Biochemist: What surface does this nanobody cover on its target, the UPF0122 protein HMPREF0634_0978 from Peptostreptococcus?

The target sequence is: MDIQKMVEIEILYSQYGPLLTDKQRDILSMYYEEDYSLGEISNILGTSRQSIFDSLKRSEKSLRDYEAKLGMVKKFKNIDEEINKLADKVENLGKKSGNLEESSQLIELIDKIRELI

The starting nanobody is: QVQLQESGGGLVQPGSSLRLSCAASGFVIYLYAMHWVRQAPGKGPEWVSSIERLSGTTNYATSVKGRFSISRDNPSKTLYLQMNSLRPEDSAVYYCAAEEPFFGSPRNPILGYRGQGTQVTVSS

The two are predicted to dock like this:
Amino acid sequence: MDIQKMVEIEILYSQYGPLLTDKQRDILSMYYEEDYSLGEISNILGTSRQSIFDSLKRSEKSLRDYEAKLGMVKKFKNIDEEINKLADKVENLGKKSGNLEESSQLIELIDKIRELI
Amino acid sequence: QVQLQESGGGLVQPGSSLRLSCAASGFVIYLYAMHWVRQAPGKGPEWVSSIERLSGTTNYATSVKGRFSISRDNPSKTLYLQMNSLRPEDSAVYYCAAEEPFFGSPRNPILGYRGQGTQVTVSS
């Protein structure tokens, strides 16, 4: 399994999994989260390997289509980028001013704000 | 842009030590739980070790506890994995990963930012 593809699909699944059917989620979970082979899933569900493969391809397309329309993964990645820029500026200000305790407290606040999102 | 680059892998004999490095750029490394994950041929990813964001508390898989040590140098934005008493079963591609707060999972930390991996091979 390609790790890059695994990461992409699992991220999309974390955001959009509830929009899939129960059958789609079961097959995706077995393949991507539980690391079952197509043959193993085929044996468990009593369906052909081609049917499992086709279901995965359709589900992957659906997940990508949801992201194309909703953009939640992109939005959260952009927010994280801005948080990193802010944290870097706070660190530099703390070093420049010598207010290291205050800058550390601001970093903890940044982290708490990130957790609420 | 966030980048992680692993280095330090190689071919070594059983009982040897190696130190893996992971150079990070584009983000503040201590704001993320940082992980080492490994993948042997034909197997899924196996979590190896983590260092928690901010606190720096370290955690290890049972299979490596006492032999491996994770550390982080925040000024240089570098994560390390010291691997001692290496065994043939430690052979794998080792990945450095930053657990993303919105998508990351303690059970699958590769669901964040990750590098390309570095090969570690332990054989006689």

Structural biologist: It covers a mostly helical surface that mixes hydrophobic side chains with charged ones, many of them acidic. All structures and binding outcomes here are computed, not measured. Numbering runs sequentially along each chain and follows no antibody scheme.

Biochemist: In the binder's CDR1, L31 hydrogen-bonds through its backbone to target R114. After L31D, does the binder attach better?

Structural biologist: No, it is predicted to attach far less well. No reliable pose emerges, so new contacts are unknown. Aspartate may be unwelcome near the target's hydrophobic I107 and acidic D111.

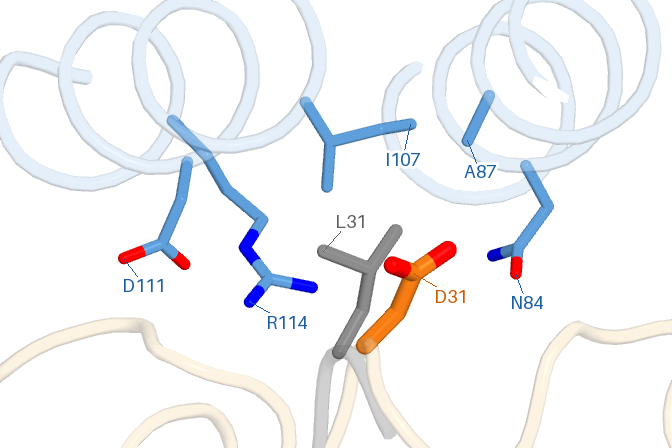
L31D on the earlier pose, with the old side chain gray, the new one orange, and target residues including I107, D111 and R114 blue. Only one of the repeated predictions is pictured each time, with dashes for its possible hydrogen bonds; a bond that most other predictions lack is treated as absent in the text.

Biochemist: Does L31Y, at that same contact with target R114, give better affinity than the running best, still the starting design?

Structural biologist: No, predicted affinity is much poorer, and the binder's placement is uncertain. Tyrosine offers the same backbone, so I suspect its large, polar-tipped ring fits badly.

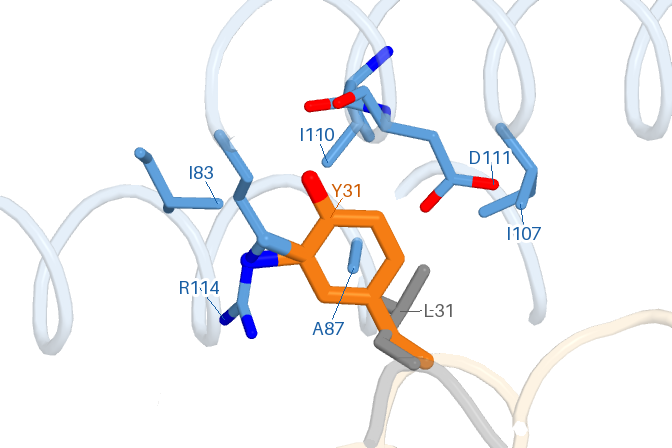
L31Y beside target I83, A87, I107, I110, D111 and R114.

Biochemist: In CDR3, F103 rests against target I11, Q15, V73, F76 and K77. Suppose someone swaps in F103L. Is that an upgrade?

Structural biologist: No, a predicted downgrade, with no dependable structure to inspect. Leucine remains hydrophobic, but probably covers less of this patch than a broad, flat ring does.

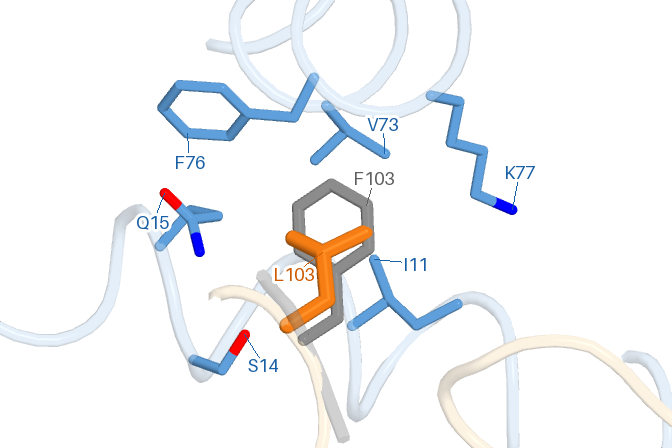
F103L among target I11, Q15, V73, F76 and K77.

Biochemist: Back at binder L31, with its backbone bond to target R114, does L31Q improve, impair or maintain binding?

Structural biologist: It likely impairs binding, though the predicted loss is smaller than with aspartate or tyrosine. The pose is unresolved. Glutamine is neutral and near leucine's size, but its amide may be too polar here.

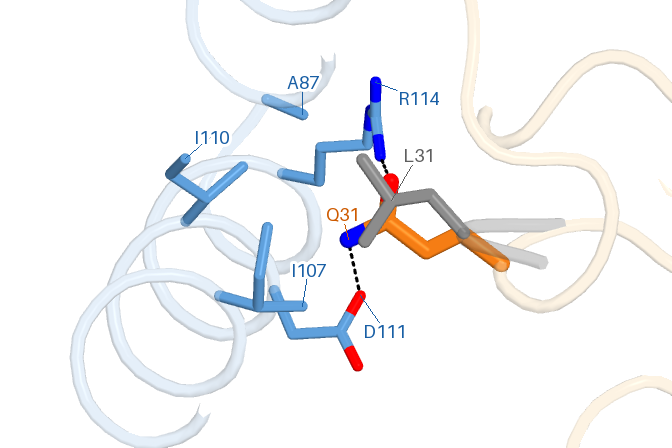
L31Q with target A87, I107, I110, D111 and R114.

Biochemist: G26 in CDR1 only grazes target N84. Does the binder attach better after G26Q?

Structural biologist: No, it is predicted to attach about as before, so glycine stays. Glutamine also just brushes N84, suggesting that this position is too peripheral for the added side chain to matter.

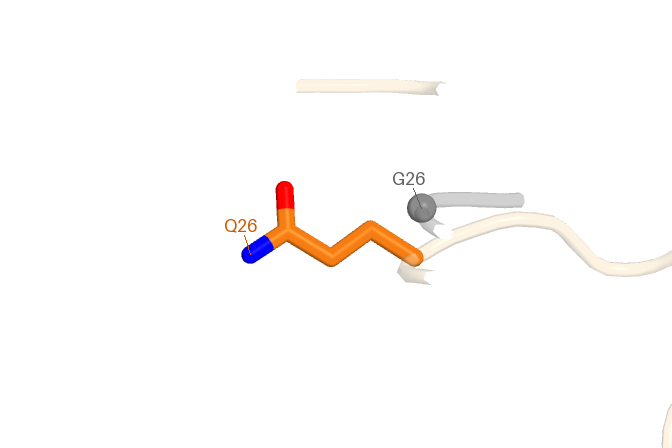
G26Q, with no target residue near enough to be drawn.

Biochemist: Y32 in CDR1 lies against target D80 and N84 and hydrogen-bonds to both. Does Y32W give better affinity?

Structural biologist: No, far poorer computed affinity, without a trustworthy pose. Tryptophan's larger, mostly nonpolar ring system may crowd this polar spot.

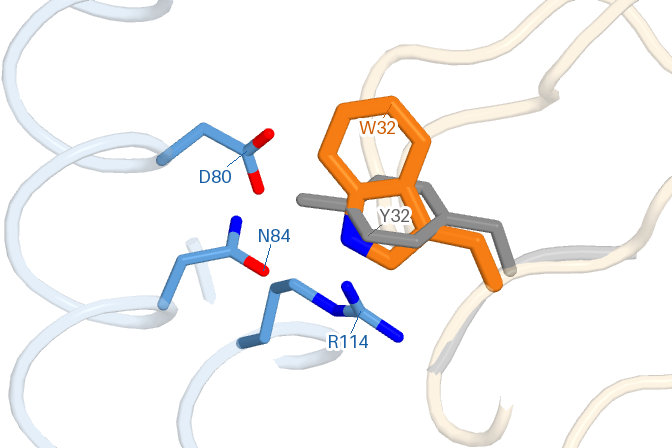
Y32W on the earlier pose, near target D80, N84 and R114.

Biochemist: P101 in CDR3 leans on target R114. Would P101F be an upgrade?

Structural biologist: Yes, a predicted upgrade, and this variant becomes the running best. F101 contacts target R114 and E115, while binder F102 gains target I79. Binder N108 and L111 lose their contacts with target E10. The ring plausibly compensates by covering the nonpolar stems of the arginine and glutamate, and removing proline may let the loop adjust.

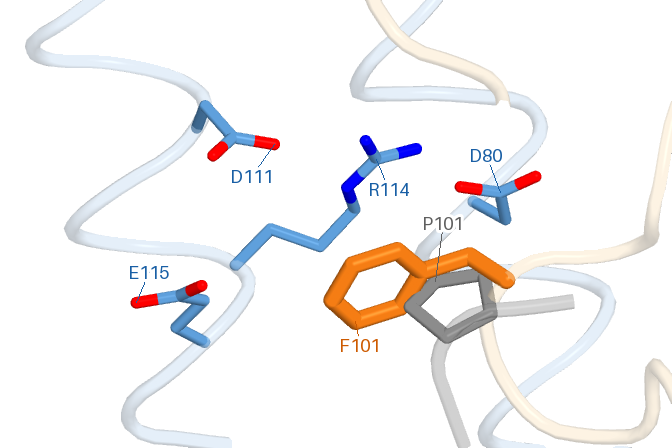
P101F beside target D80, D111, R114 and E115.

Biochemist: Binder F103 still sits among target I11, Q15, V73, F76 and K77. What is your estimate for F103I?

Structural biologist: It is expected to impair binding severely, and no clear docking arrangement emerges. Together with the leucine variant, this suggests that the patch needs the ring's size and shape as well as its hydrophobicity.

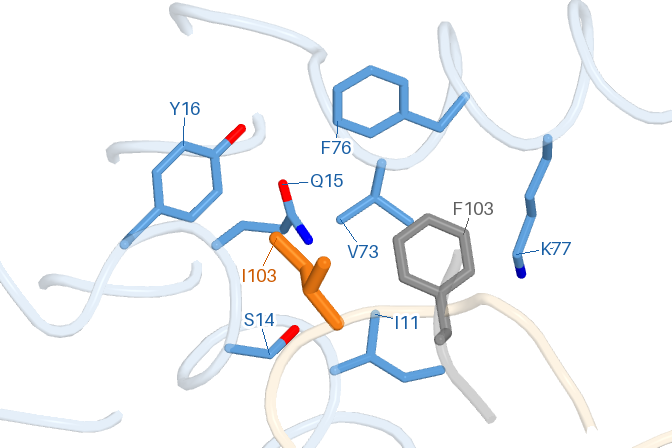
F103I on the earlier pose, among target I11, Q15, V73, F76 and K77.

Biochemist: Take binder Y32 again, hydrogen-bonded to target D80 and N84. After Y32H, is attachment better?

Structural biologist: Yes, it is modelled to attach better, so Y32H joins P101F in the running best. Histidine keeps only the hydrogen bond to N84. Nearby, binder V28 gives up its backbone bond to N84 and settles against target E91 and I107, while binder Y30 and L54 lose some packing. Given the tryptophan result, a smaller polar ring may let CDR1 seat more comfortably.

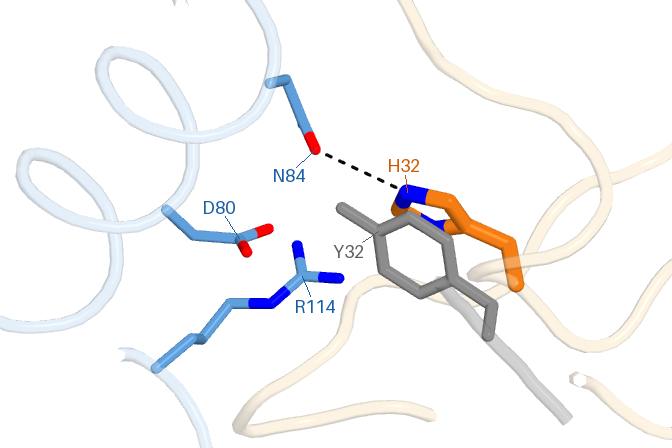
Y32H facing target D80, N84 and R114.

Biochemist: L111 in CDR3 now touches target I3 and V7. Does L111W give better affinity than the running best has?

Structural biologist: No, poorer predicted affinity. Tryptophan reaches target I3, M6, V7 and E10, with a hydrogen bond to E10. However, the binder shifts, and its F102 loses contact with target D80 and R114. The extra bulk may buy local contacts at the expense of the overall fit.

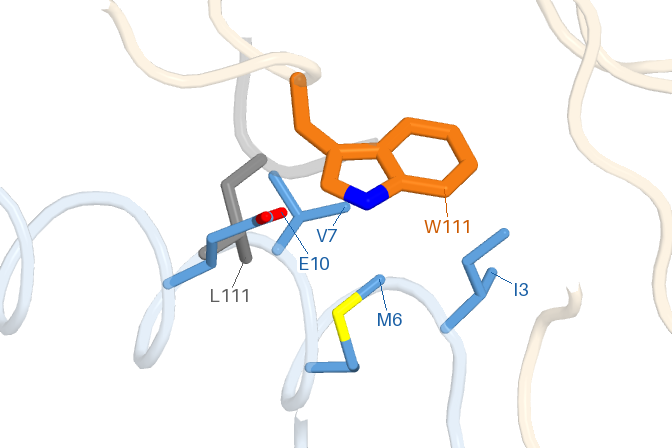
L111W near target I3, M6, V7 and E10, with the old binder laid onto the new pose.

Biochemist: Binder L31 now nestles against target I107 and D111. Suppose someone swaps in L31K. Is that an upgrade?

Structural biologist: No, a large predicted downgrade, with no settled pose. Lysine might seem a natural partner for target D111, but the replacements here all suggest a preference for a medium-sized, nonpolar side chain.

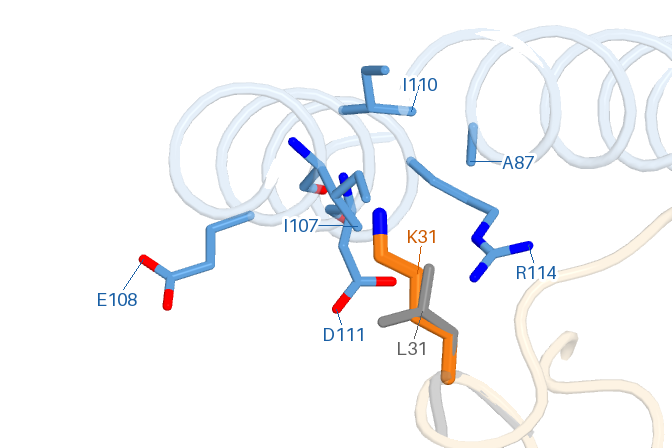
L31K on the earlier pose, near target I107, E108, D111 and R114.

Biochemist: E100 in CDR3 makes only glancing contact with target K77 and D80. Does E100D improve, impair or maintain binding?

Structural biologist: It is predicted to improve binding, and is carried forward with P101F and Y32H. The binder repositions, and D100 makes a backbone hydrogen bond to target R114, although its charge sits near target D80. Binder V2, Y30 and P45 gain contacts with target N84, I107 and M6 respectively, while F101 and F102 lose some packing. The shorter side chain may permit a better overall seating despite the neighbouring like charge.

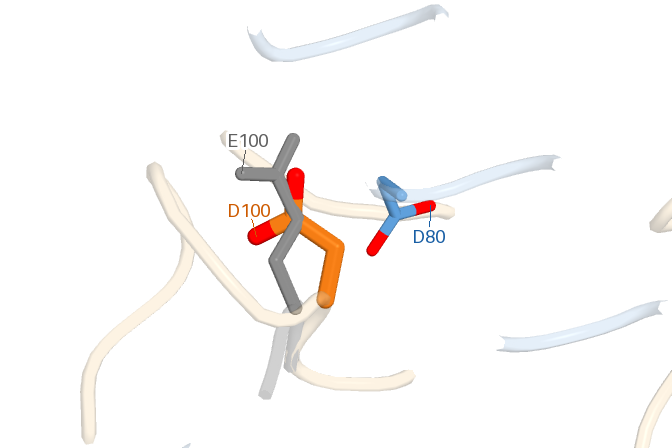
E100D beside target D80, with the old binder laid onto the new pose.

Biochemist: In this pose, binder L111 lies against target V7, E10 and I11. Does the binder attach better after L111F?

Structural biologist: No, it is predicted to attach much less well. Phenylalanine keeps only V7, and R53 in the binder's CDR2 loses its packing against target D111 and R114. As with tryptophan, a rigid ring here seems to disturb distant parts of the interface.

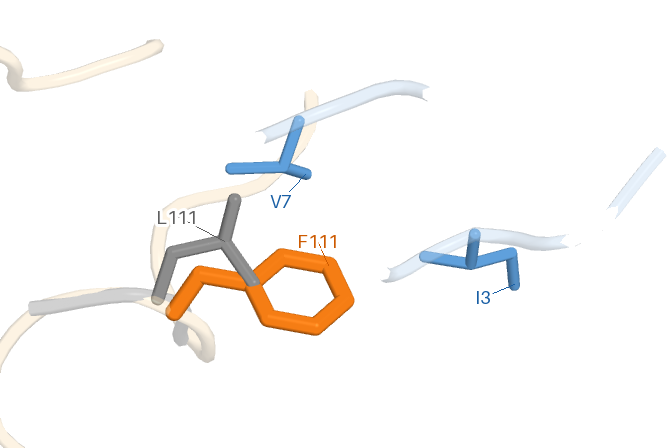
L111F near target I3 and V7, with the old binder laid onto the new pose.

Biochemist: Does L111D, replacing that same leucine beside target V7, E10 and I11, give better affinity?

Structural biologist: No, expected affinity is far poorer, and the binder cannot be placed reliably. Aspartate presumably sacrifices hydrophobic contact while bringing a negative charge toward target E10.

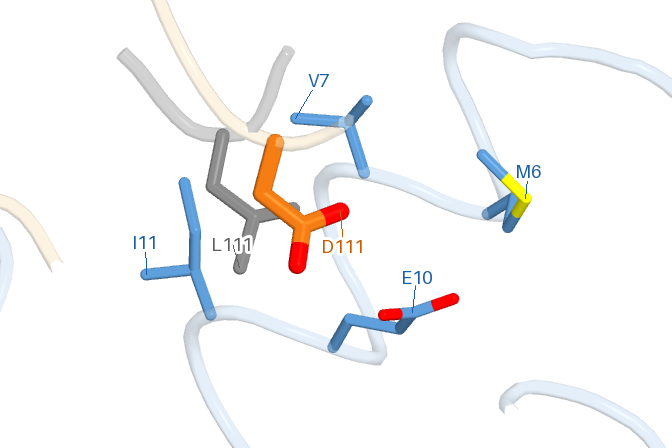
L111D on the earlier pose, beside target M6, V7, E10 and I11.

Biochemist: V28 in CDR1 contacts target A87, E91 and I107. Would V28H be an upgrade?

Structural biologist: No, a steep predicted downgrade. Histidine hydrogen-bonds to target D88 and touches D88 and E91, but leaves A87 and I107. Binder F27, Y30 and L31 also lose packing. New polar contacts apparently cannot make up for the disrupted fit of CDR1.

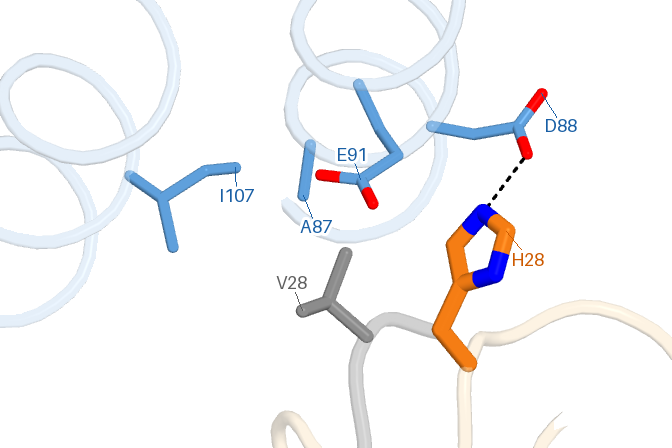
V28H with target A87, D88, E91 and I107.

Biochemist: Y30 in CDR1 rests on target I107. Estimate the effect of Y30W on binding.

Structural biologist: It likely impairs binding, according to the prediction. Tryptophan keeps I107 and adds a hydrogen bond to target E91. Yet binder L31 loses its backbone bond to target R114, and binder R53 loses packing on target D111 and R114. The larger ring may displace its neighbours.

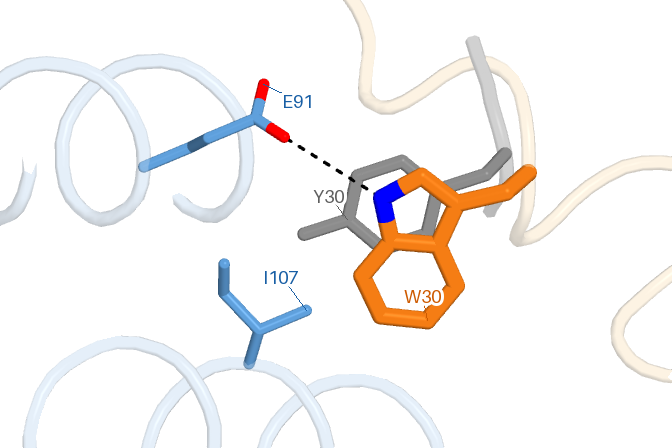
Y30W next to target E91 and I107.

Biochemist: Which design is the best overall?

Structural biologist: The one carrying P101F, Y32H and E100D. It is predicted to bind far better than the start, and its interface is modelled with confidence.

Its sequence is: QVQLQESGGGLVQPGSSLRLSCAASGFVIYLHAMHWVRQAPGKGPEWVSSIERLSGTTNYATSVKGRFSISRDNPSKTLYLQMNSLRPEDSAVYYCAAEDFFFGSPRNPILGYRGQGTQVTVSS

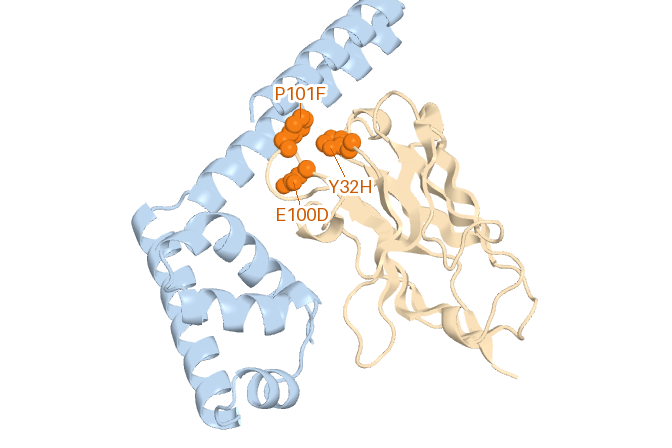
The whole final complex, with the target pale blue, the binder pale orange, and the side chains from Y32H, E100D and P101F as orange spheres.

Biochemist: What does this target want from a binder?

Structural biologist: The predictions favor a CDR3 rich in aromatic rings: F101 against target I83 and R114, F102 against F76, I79 and I117, and F103 in the patch around I11, V73 and F76. They also favor modest aliphatic side chains, with binder V28 and L31 near target A87, I107 and D111, and binder L111 against target V7 and I11.

At the polar spots they prefer compact residues: binder H32 bonded to target N84, and aspartate over glutamate at binder position 100. Binder Y113 hydrogen-bonds to target D80 and N84, and binder R53 forms a salt bridge with target D111, although these residues, like F102, are untested by replacement.

The predictions argue against charged or polar side chains at binder position 31, histidine at 28, tryptophan at 30 or 32, smaller aliphatic residues at 103, and rings or aspartate at 111. They favor preserving the fit of the whole interface over adding a local hydrogen bond that costs packing elsewhere.